The target is a ketoreductase (KR) domain-containing protein from Eurotiomycetidae, possibly just one domain of it: MGGTEDGRKSVLITGCSPGGIGNSLAREFHRNGLRVFATARDAKTIEDLASIGVETLSLTVDDEKSVRQCFEDIKGKLGEKGLDYLVNNA

The starting binder is a 125-residue nanobody: QVQLVETGGGLVQTGGSLRLSCKASGRTSGIVLMGWFRQAPGKERDFVAKIKWSSGGTTYADSVKGRFTISRDNASNMVYLLMNNLKPEDTAVYYCAALYYDGIYGGRYIFNVYWGQGTQVTVSS

Predicted structure:
Amino acid sequence: MGGTEDGRKSVLITGCSPGGIGNSLAREFHRNGLRVFATARDAKTIEDLASIGVETLSLTVDDEKSVRQCFEDIKGKLGEKGLDYLVNNA
Amino acid sequence: QVQLVETGGGLVQTGGSLRLSCKASGRTSGIVLMGWFRQAPGKERDFVAKIKWSSGGTTYADSVKGRFTISRDNASNMVYLLMNNLKPEDTAVYYCAALYYDGIYGGRYIFNVYWGQGTQVTVSS
């Protein structure tokens, strides 16, 4: 159902703090029309990405509960489409 | 799967030049792009330059455009950063990074990022 507003391919990028390759990739993918989910241990540290319209989430990659919660949140946003690309940077 | 080792750092005077090298080893066929990043004392790591592995397309931070050149040699799995007209504000640990395509898992295209251990560049006045 929700494909028309958001027919974009989706990508989750871990470790998107400013100054890293994840932050750079998030900006590039966003400019190229992908739906970007950018994460950091604390999403407050990536408000630069939120300010340009990138969707941001907190994620601690070695915390199983944090990982489950992050993927549940993303699943809720994507519905049936699922996540297309995963960039493991954290 | 991929190891990155930087070399070429050192002490140089303002206005001088250095060339950094980064050798990728291991399963290098999956490299998609490589880049250079730097971290000055007490500051966050900053993007410097990146190069797409197959096409050679380059991107630079505004602060280094016209002074720094990224290049690569696919045959030797090397990426280089030629740094000209160095300034004290270029003082930092410089890190090499690679975006690596690891294949499809769970219906998703999986990419991993690898980092080198860094090489110190110090620019004296």

The site on the target has two parts: a helical face (I21, S24, L25, E28, F29) following the P18–G20 loop, and a strand, Y85–N89, following loop residues L83 and D84. The binder's CDR3 pairs with that strand through the backbone of Y109, F111 and V113. Its CDR1, CDR2, framework and L99 cover the helix and preceding loop. Numbering is sequential along each chain and follows no antibody scheme.

All structures and binding changes here come from a computational model, and none is measured.

## Design 1: L99I/N112R

Were the binder to take on L99I/N112R, the predicted result would be a large loss of binding. In the starting CDR3, L99 rests on target L25 and N112 hydrogen bonds to target N88. The mutant cannot be placed reliably, so contacts cannot tell us which mutation hurts.

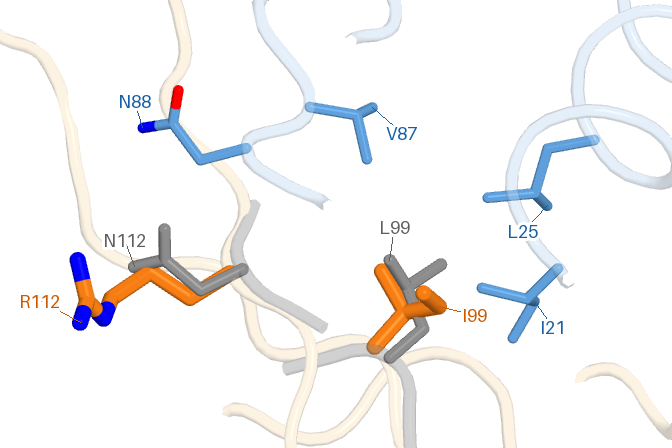
L99I/N112R, with old side chains gray, new ones orange, and target I21, L25, V87 and N88 blue. Only one of the repeated predictions is pictured each time, with dashes for its possible hydrogen bonds; a bond that most other predictions lack is treated as absent in the text.

## Design 2: Y109F/F111W

Y109F/F111W, compared with the start, produces much looser predicted binding. Both residues pair with the target strand, Y109 lying against its Y85 and F111 against Y85 and V87. No dependable complex emerges; the lost hydroxyl or the bulkier indole could be responsible.

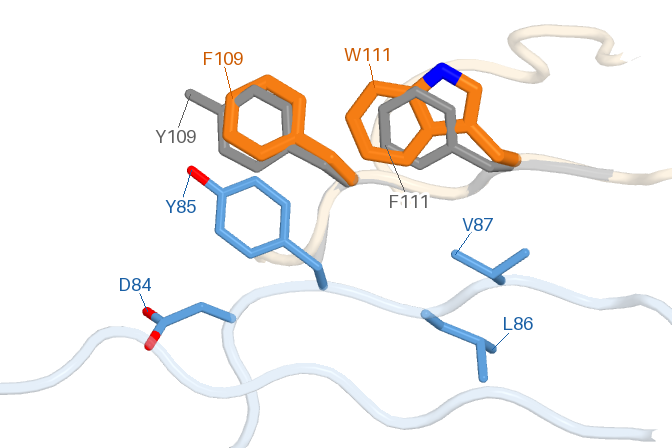
Y109F/F111W beside target D84, Y85, L86 and V87.

## Design 3: Y109K/N112T

Per the model, Y109K/N112T probably boosts affinity. K109 keeps the backbone hydrogen bonds to target D84 and L86 and still leans on Y85, suggesting that the ring is dispensable. T112 only grazes target N88, and binder K50 loses its hydrogen bond to target S24, so the contacts leave the gain unexplained. Both mutations carry forward.

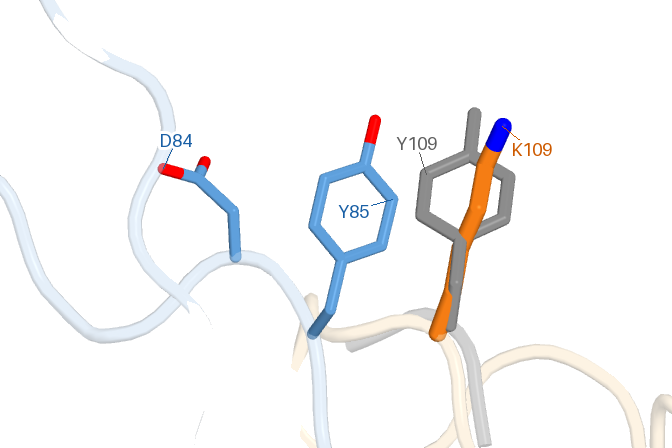
Y109K beside target D84 and Y85.

## Design 4: F111L/T112L

Adding F111L/T112L would be expected to weaken binding. L111 retains phenylalanine's strand pairing and contact with target V87, while L112 meets target N88 more fully than threonine does. Nothing obvious accounts for the loss, and design 3 stands.

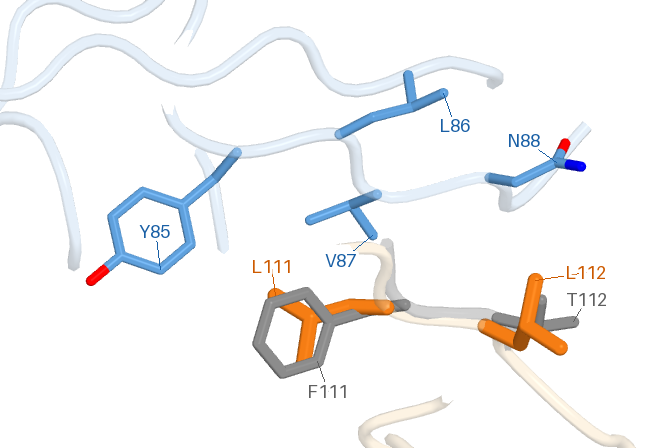
F111L/T112L along target Y85, L86, V87 and N88.

## Design 5: A97K/R108L

Against the best design so far, A97K/R108L gives far looser modelled binding. Beforehand, these CDR3 residues brush target I21 (A97) and lie on target L83 and D84 (R108). The mutant has no reliable placement. A long, charged lysine may fit poorly beside hydrophobic I21.

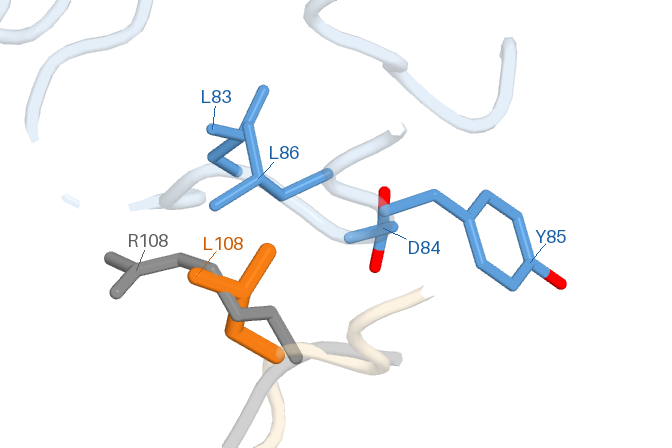
R108L beside target L83, D84, Y85 and L86.

## Design 6: L99Y/F111Y

The model indicates that L99Y/F111Y probably lowers affinity sharply. Y99 keeps target L25 and also reaches V87, while Y111 preserves phenylalanine's contacts. Putting hydroxyls against this nonpolar surface may be costly, though the contacts themselves show no defect.

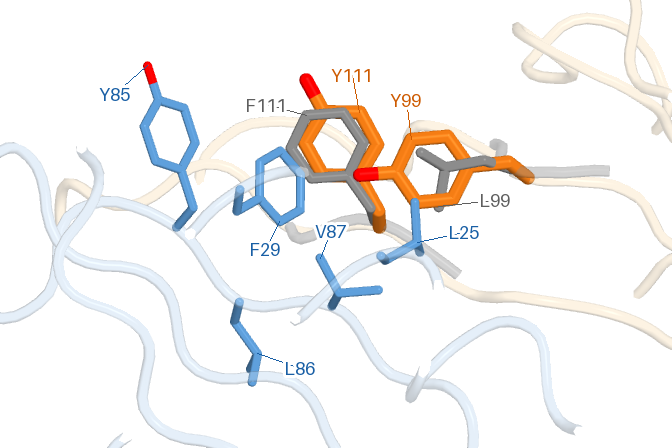
L99Y/F111Y with target L25, F29, Y85 and V87.

## Design 7: L99N/R108K

With L99N/R108K, the binder would suffer a large predicted loss of binding. Lysine conserves the charge near target D84, whereas asparagine puts a polar amide where leucine meets target L25. That makes L99N the likelier culprit, but the mutant's geometry is too uncertain to check.

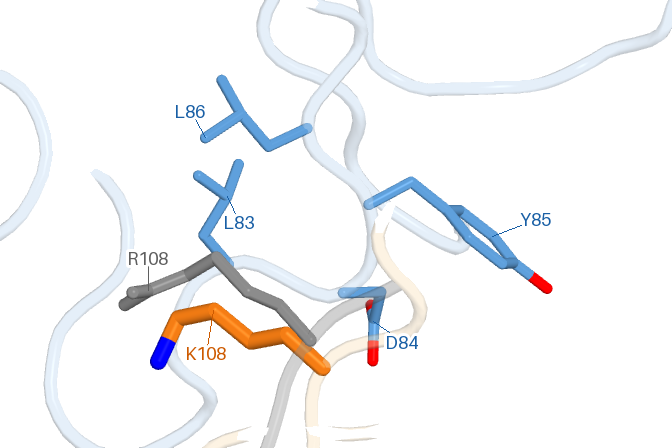
R108K beside target L83, D84, Y85 and L86.

## Design 8: I110L/F111G

I110L/F111G, compared with design 3, produces much looser computed binding, with no trustworthy arrangement. I110 normally sits against target L86, and F111 against target V87. Glycine removes the ring and adds flexibility, which plausibly unsettles the strand pairing.

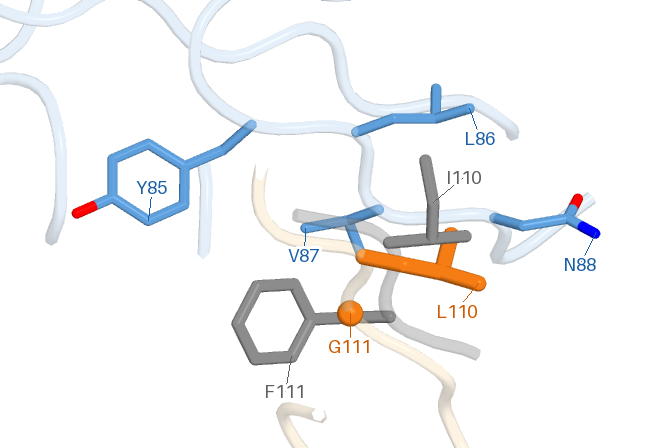
I110L/F111G along target Y85, L86, V87 and N88.

## Design 9: K50L/K52F

Per the model, K50L/K52F in CDR2 probably lowers affinity greatly. K50's salt bridge to target E28 disappears, and L50 merely skims target I21. F52 presses on E28, which K52 hardly reaches, and binder L33 gains target L25. Covering a carboxylate while removing its partner may outweigh the added packing.

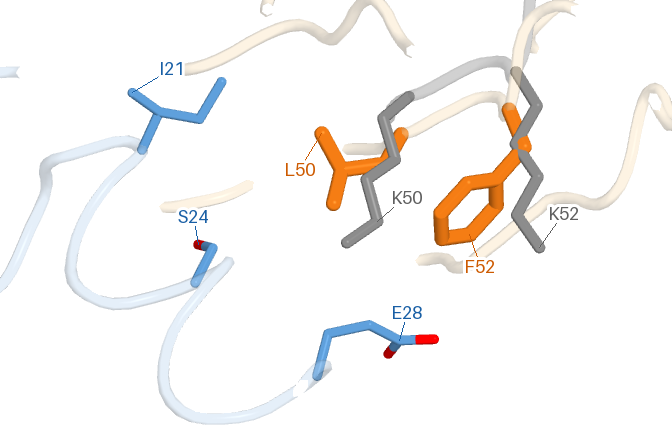
K50L/K52F facing target I21, S24 and E28.

## Design 10: L33F/K50Q

Were the binder to take on L33F/K50Q, predicted binding would improve. In CDR1, L33 only grazes target I21, whereas F33 spreads across target L25, E28 and F29. Q50 trades the salt bridge for a hydrogen bond to target S24, and binder F47 and A97 settle onto target S24 and I21, respectively. Fuller coverage of the helix likely explains the gain, and both mutations are kept.

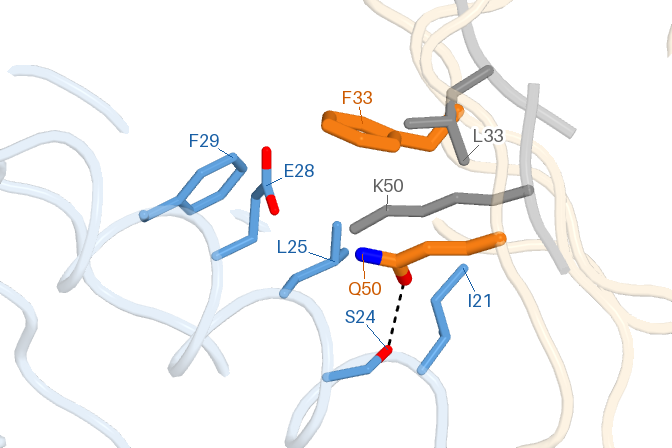
L33F/K50Q facing target I21, S24, L25, E28 and F29.

## Design 11: R108D/K109R

Relative to design 10, R108D/K109R yields far looser predicted binding. In the parent, R108 contacts target L83 and L86 while K109 pairs with the strand. The mutant cannot be positioned with confidence, so repulsion between D108 and target D84 is only a guess.

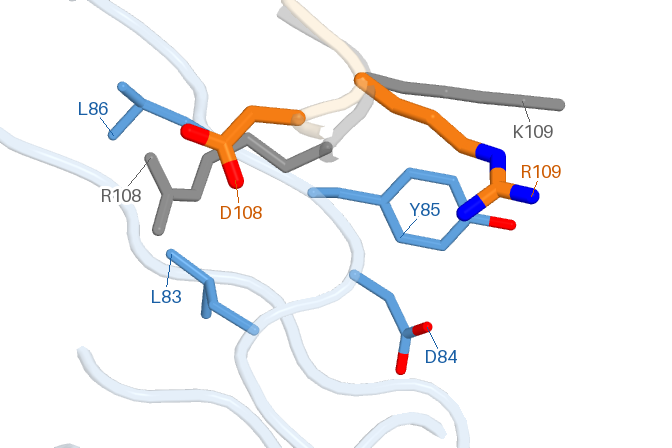
R108D/K109R beside target L83, D84, Y85 and L86.

## Design 12: G107A/F111V

By the model's estimate, G107A/F111V probably cuts affinity steeply, and no convincing complex forms. G107 has no lasting target contact, while F111 lies across target Y85 and V87. Valine may be too short to replace the ring, or alanine may strain CDR3.

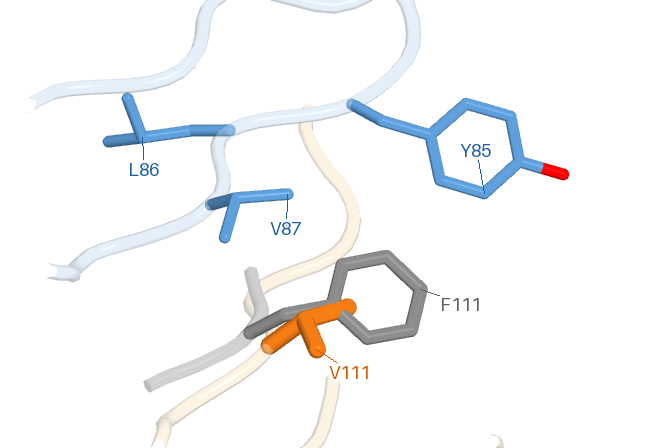
F111V beside target Y85, L86 and V87.

## Design 13: F33Y/Q50E

Introducing F33Y/Q50E would bring a predicted loss of binding. Y33 gains a hydrogen bond to target E28 but leaves L25, and binder A97 leaves target I21. E50 gives up the bond to target S24 and sits close to E28, where the two acids presumably repel.

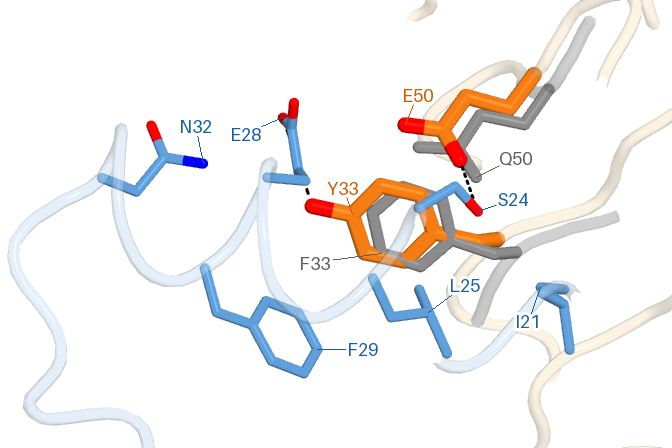
F33Y/Q50E facing target S24, L25, E28 and F29.

## Design 14: G30S/R108L

G30S/R108L, compared with the best design so far, produces tighter modelled binding. Position 30 in CDR1 makes no steady target contact either way. L108 extends arginine's footprint from target L83 and L86 to D84 and Y85 as well, making it the likelier contributor and pointing suspicion in design 5 toward A97K. Both mutations carry forward.

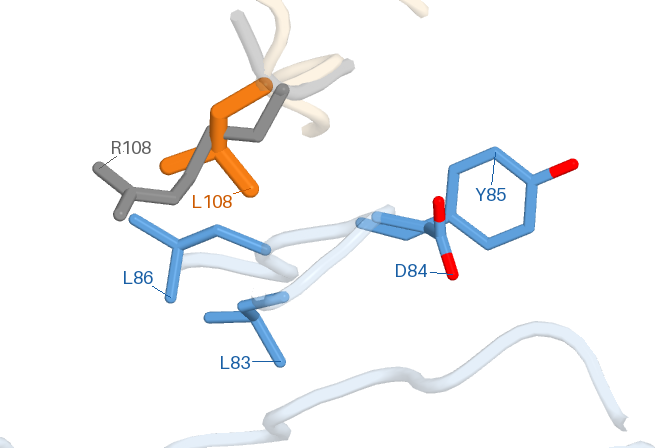
R108L beside target L83, D84, Y85 and L86.

## Design 15: L99Y/L108A

Per the model, L99Y/L108A probably lowers affinity. A108 keeps only target L83 and Y85, and Y99 exchanges leucine's packing on target L25 for glancing contact with L25 and F29. The binder shifts, gaining contacts that include a backbone bond from V113 to target A90, but its F33 leaves target L25 and E28. The lost packing seems to matter more.

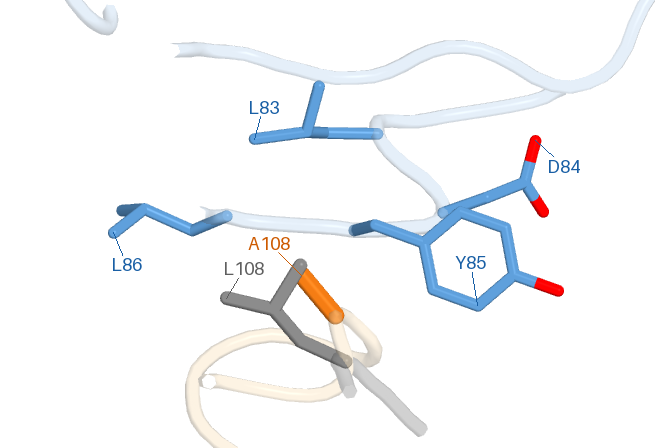
L108A beside target L83, D84, Y85 and L86.

## Design 16: I31V/V113S

Were the binder to adopt I31V/V113S, the expected result would be improved binding. Position 31 has no steady target contact before or after. S113 loses valine's contact with target I21 but keeps the backbone bond to N88 and adds a hydrogen bond to N89. A hydroxyl plausibly suits that polar neighbour, and both mutations stay.

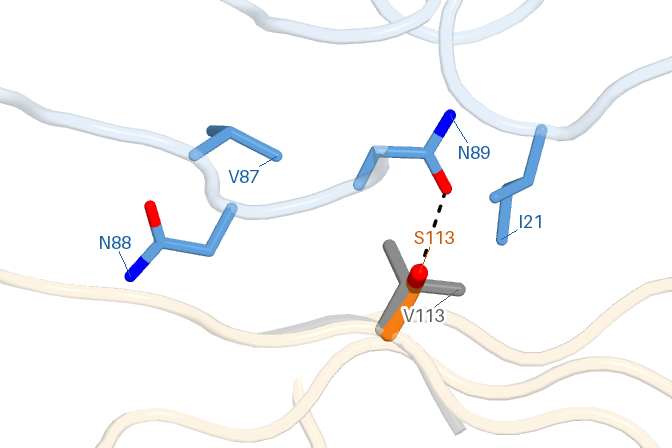
V113S with target I21, V87, N88 and N89.

## Design 17: T59N/A97Y

Set against design 16, T59N/A97Y gives looser predicted binding. N59 in CDR2 remains peripheral, brushing target E28 and R31. Y97 still meets target I21, but binder F47 and Q50 lose target S24, which binder F37 picks up, and F33 loses target L25. The larger ring may be wedging the helix away.

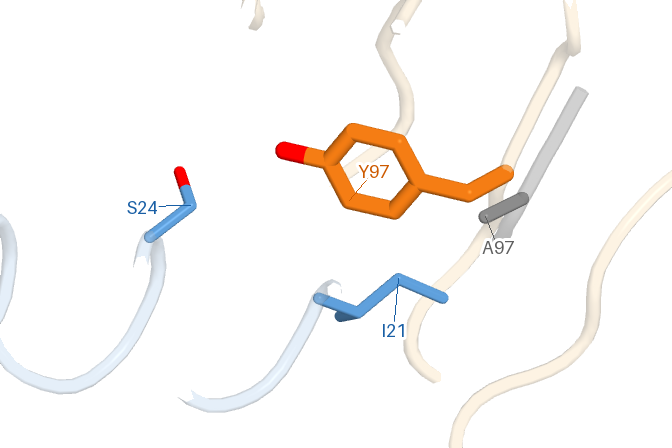
A97Y facing target I21 and S24.

## Design 18: Q50K/L108R

According to the model, the double reversion Q50K/L108R probably lowers affinity severely. K50 regains its salt bridge to target E28, but binder F33 loses E28 and F29, and binder R45 loses its bond to target G19. R108 gives up target Y85 and L86. The salt bridge apparently cannot repay those losses.

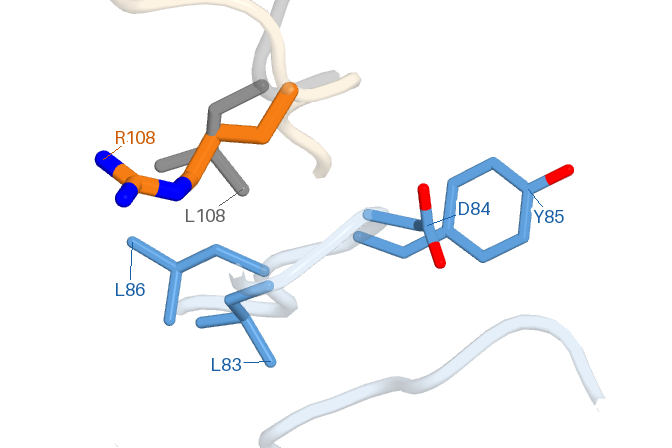
L108R beside target L83, D84, Y85 and L86.

## Design 19: L99I/F111Y

Taking on L99I/F111Y would reduce predicted binding. I99 touches target I21 as well as L25, and Y111 keeps phenylalanine's contacts. In the binder's framework, however, R45 loses its hydrogen bond to target G19 and W115 leaves target I21, which may explain the decline. Neither mutation is kept.

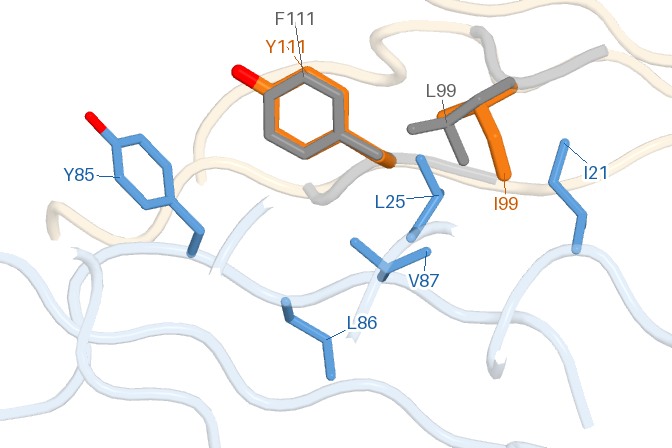
L99I/F111Y with target I21, L25, Y85 and V87.

## What the target wants

The overall best is design 16, which carries G30S/I31V/L33F/K50Q/R108L/Y109K/N112T/V113S. Its interface is confidently modelled, and it is predicted to bind far better than the start: QVQLVETGGGLVQTGGSLRLSCKASGRTSSVVFMGWFRQAPGKERDFVAQIKWSSGGTTYADSVKGRFTISRDNASNMVYLLMNNLKPEDTAVYYCAALYYDGIYGGLKIFTSYWGQGTQVTVSS

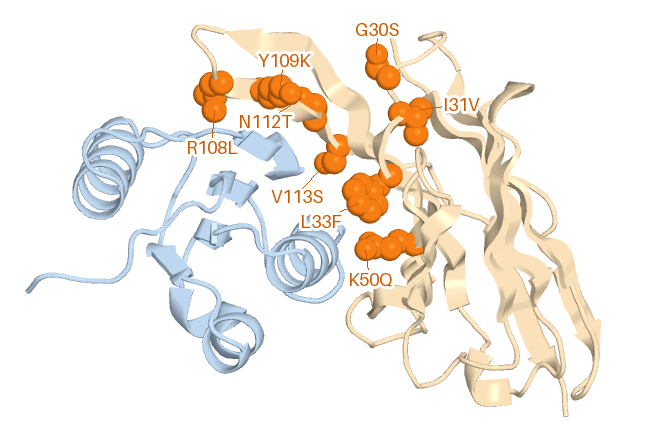
The final complex, with the target pale blue, the binder pale orange and side chains that differ from the start as orange spheres.

Along the target strand, the predictions favor a CDR3 whose positions 109, 111 and 113 pair with the backbone of target D84, L86 and N88. They prefer leucine at 108, isoleucine at 110 and phenylalanine at 111 for packing, with a small hydroxyl at 113 beside target N89. Lysine serves at 109.

On the helix, they favor phenylalanine at binder 33 and leucine at 99 against target L25, a neutral amide at 50 for target S24, and little bulk at 97 beside target I21. Framework F37, R45, F47 and W115 complete the hold on the target's G19–S24 stretch.

They disfavor an acid at binder 50 or 108, large residues at 97, and every tested replacement of L99 or F111, though these mutations all come in pairs, so each preference remains an inference.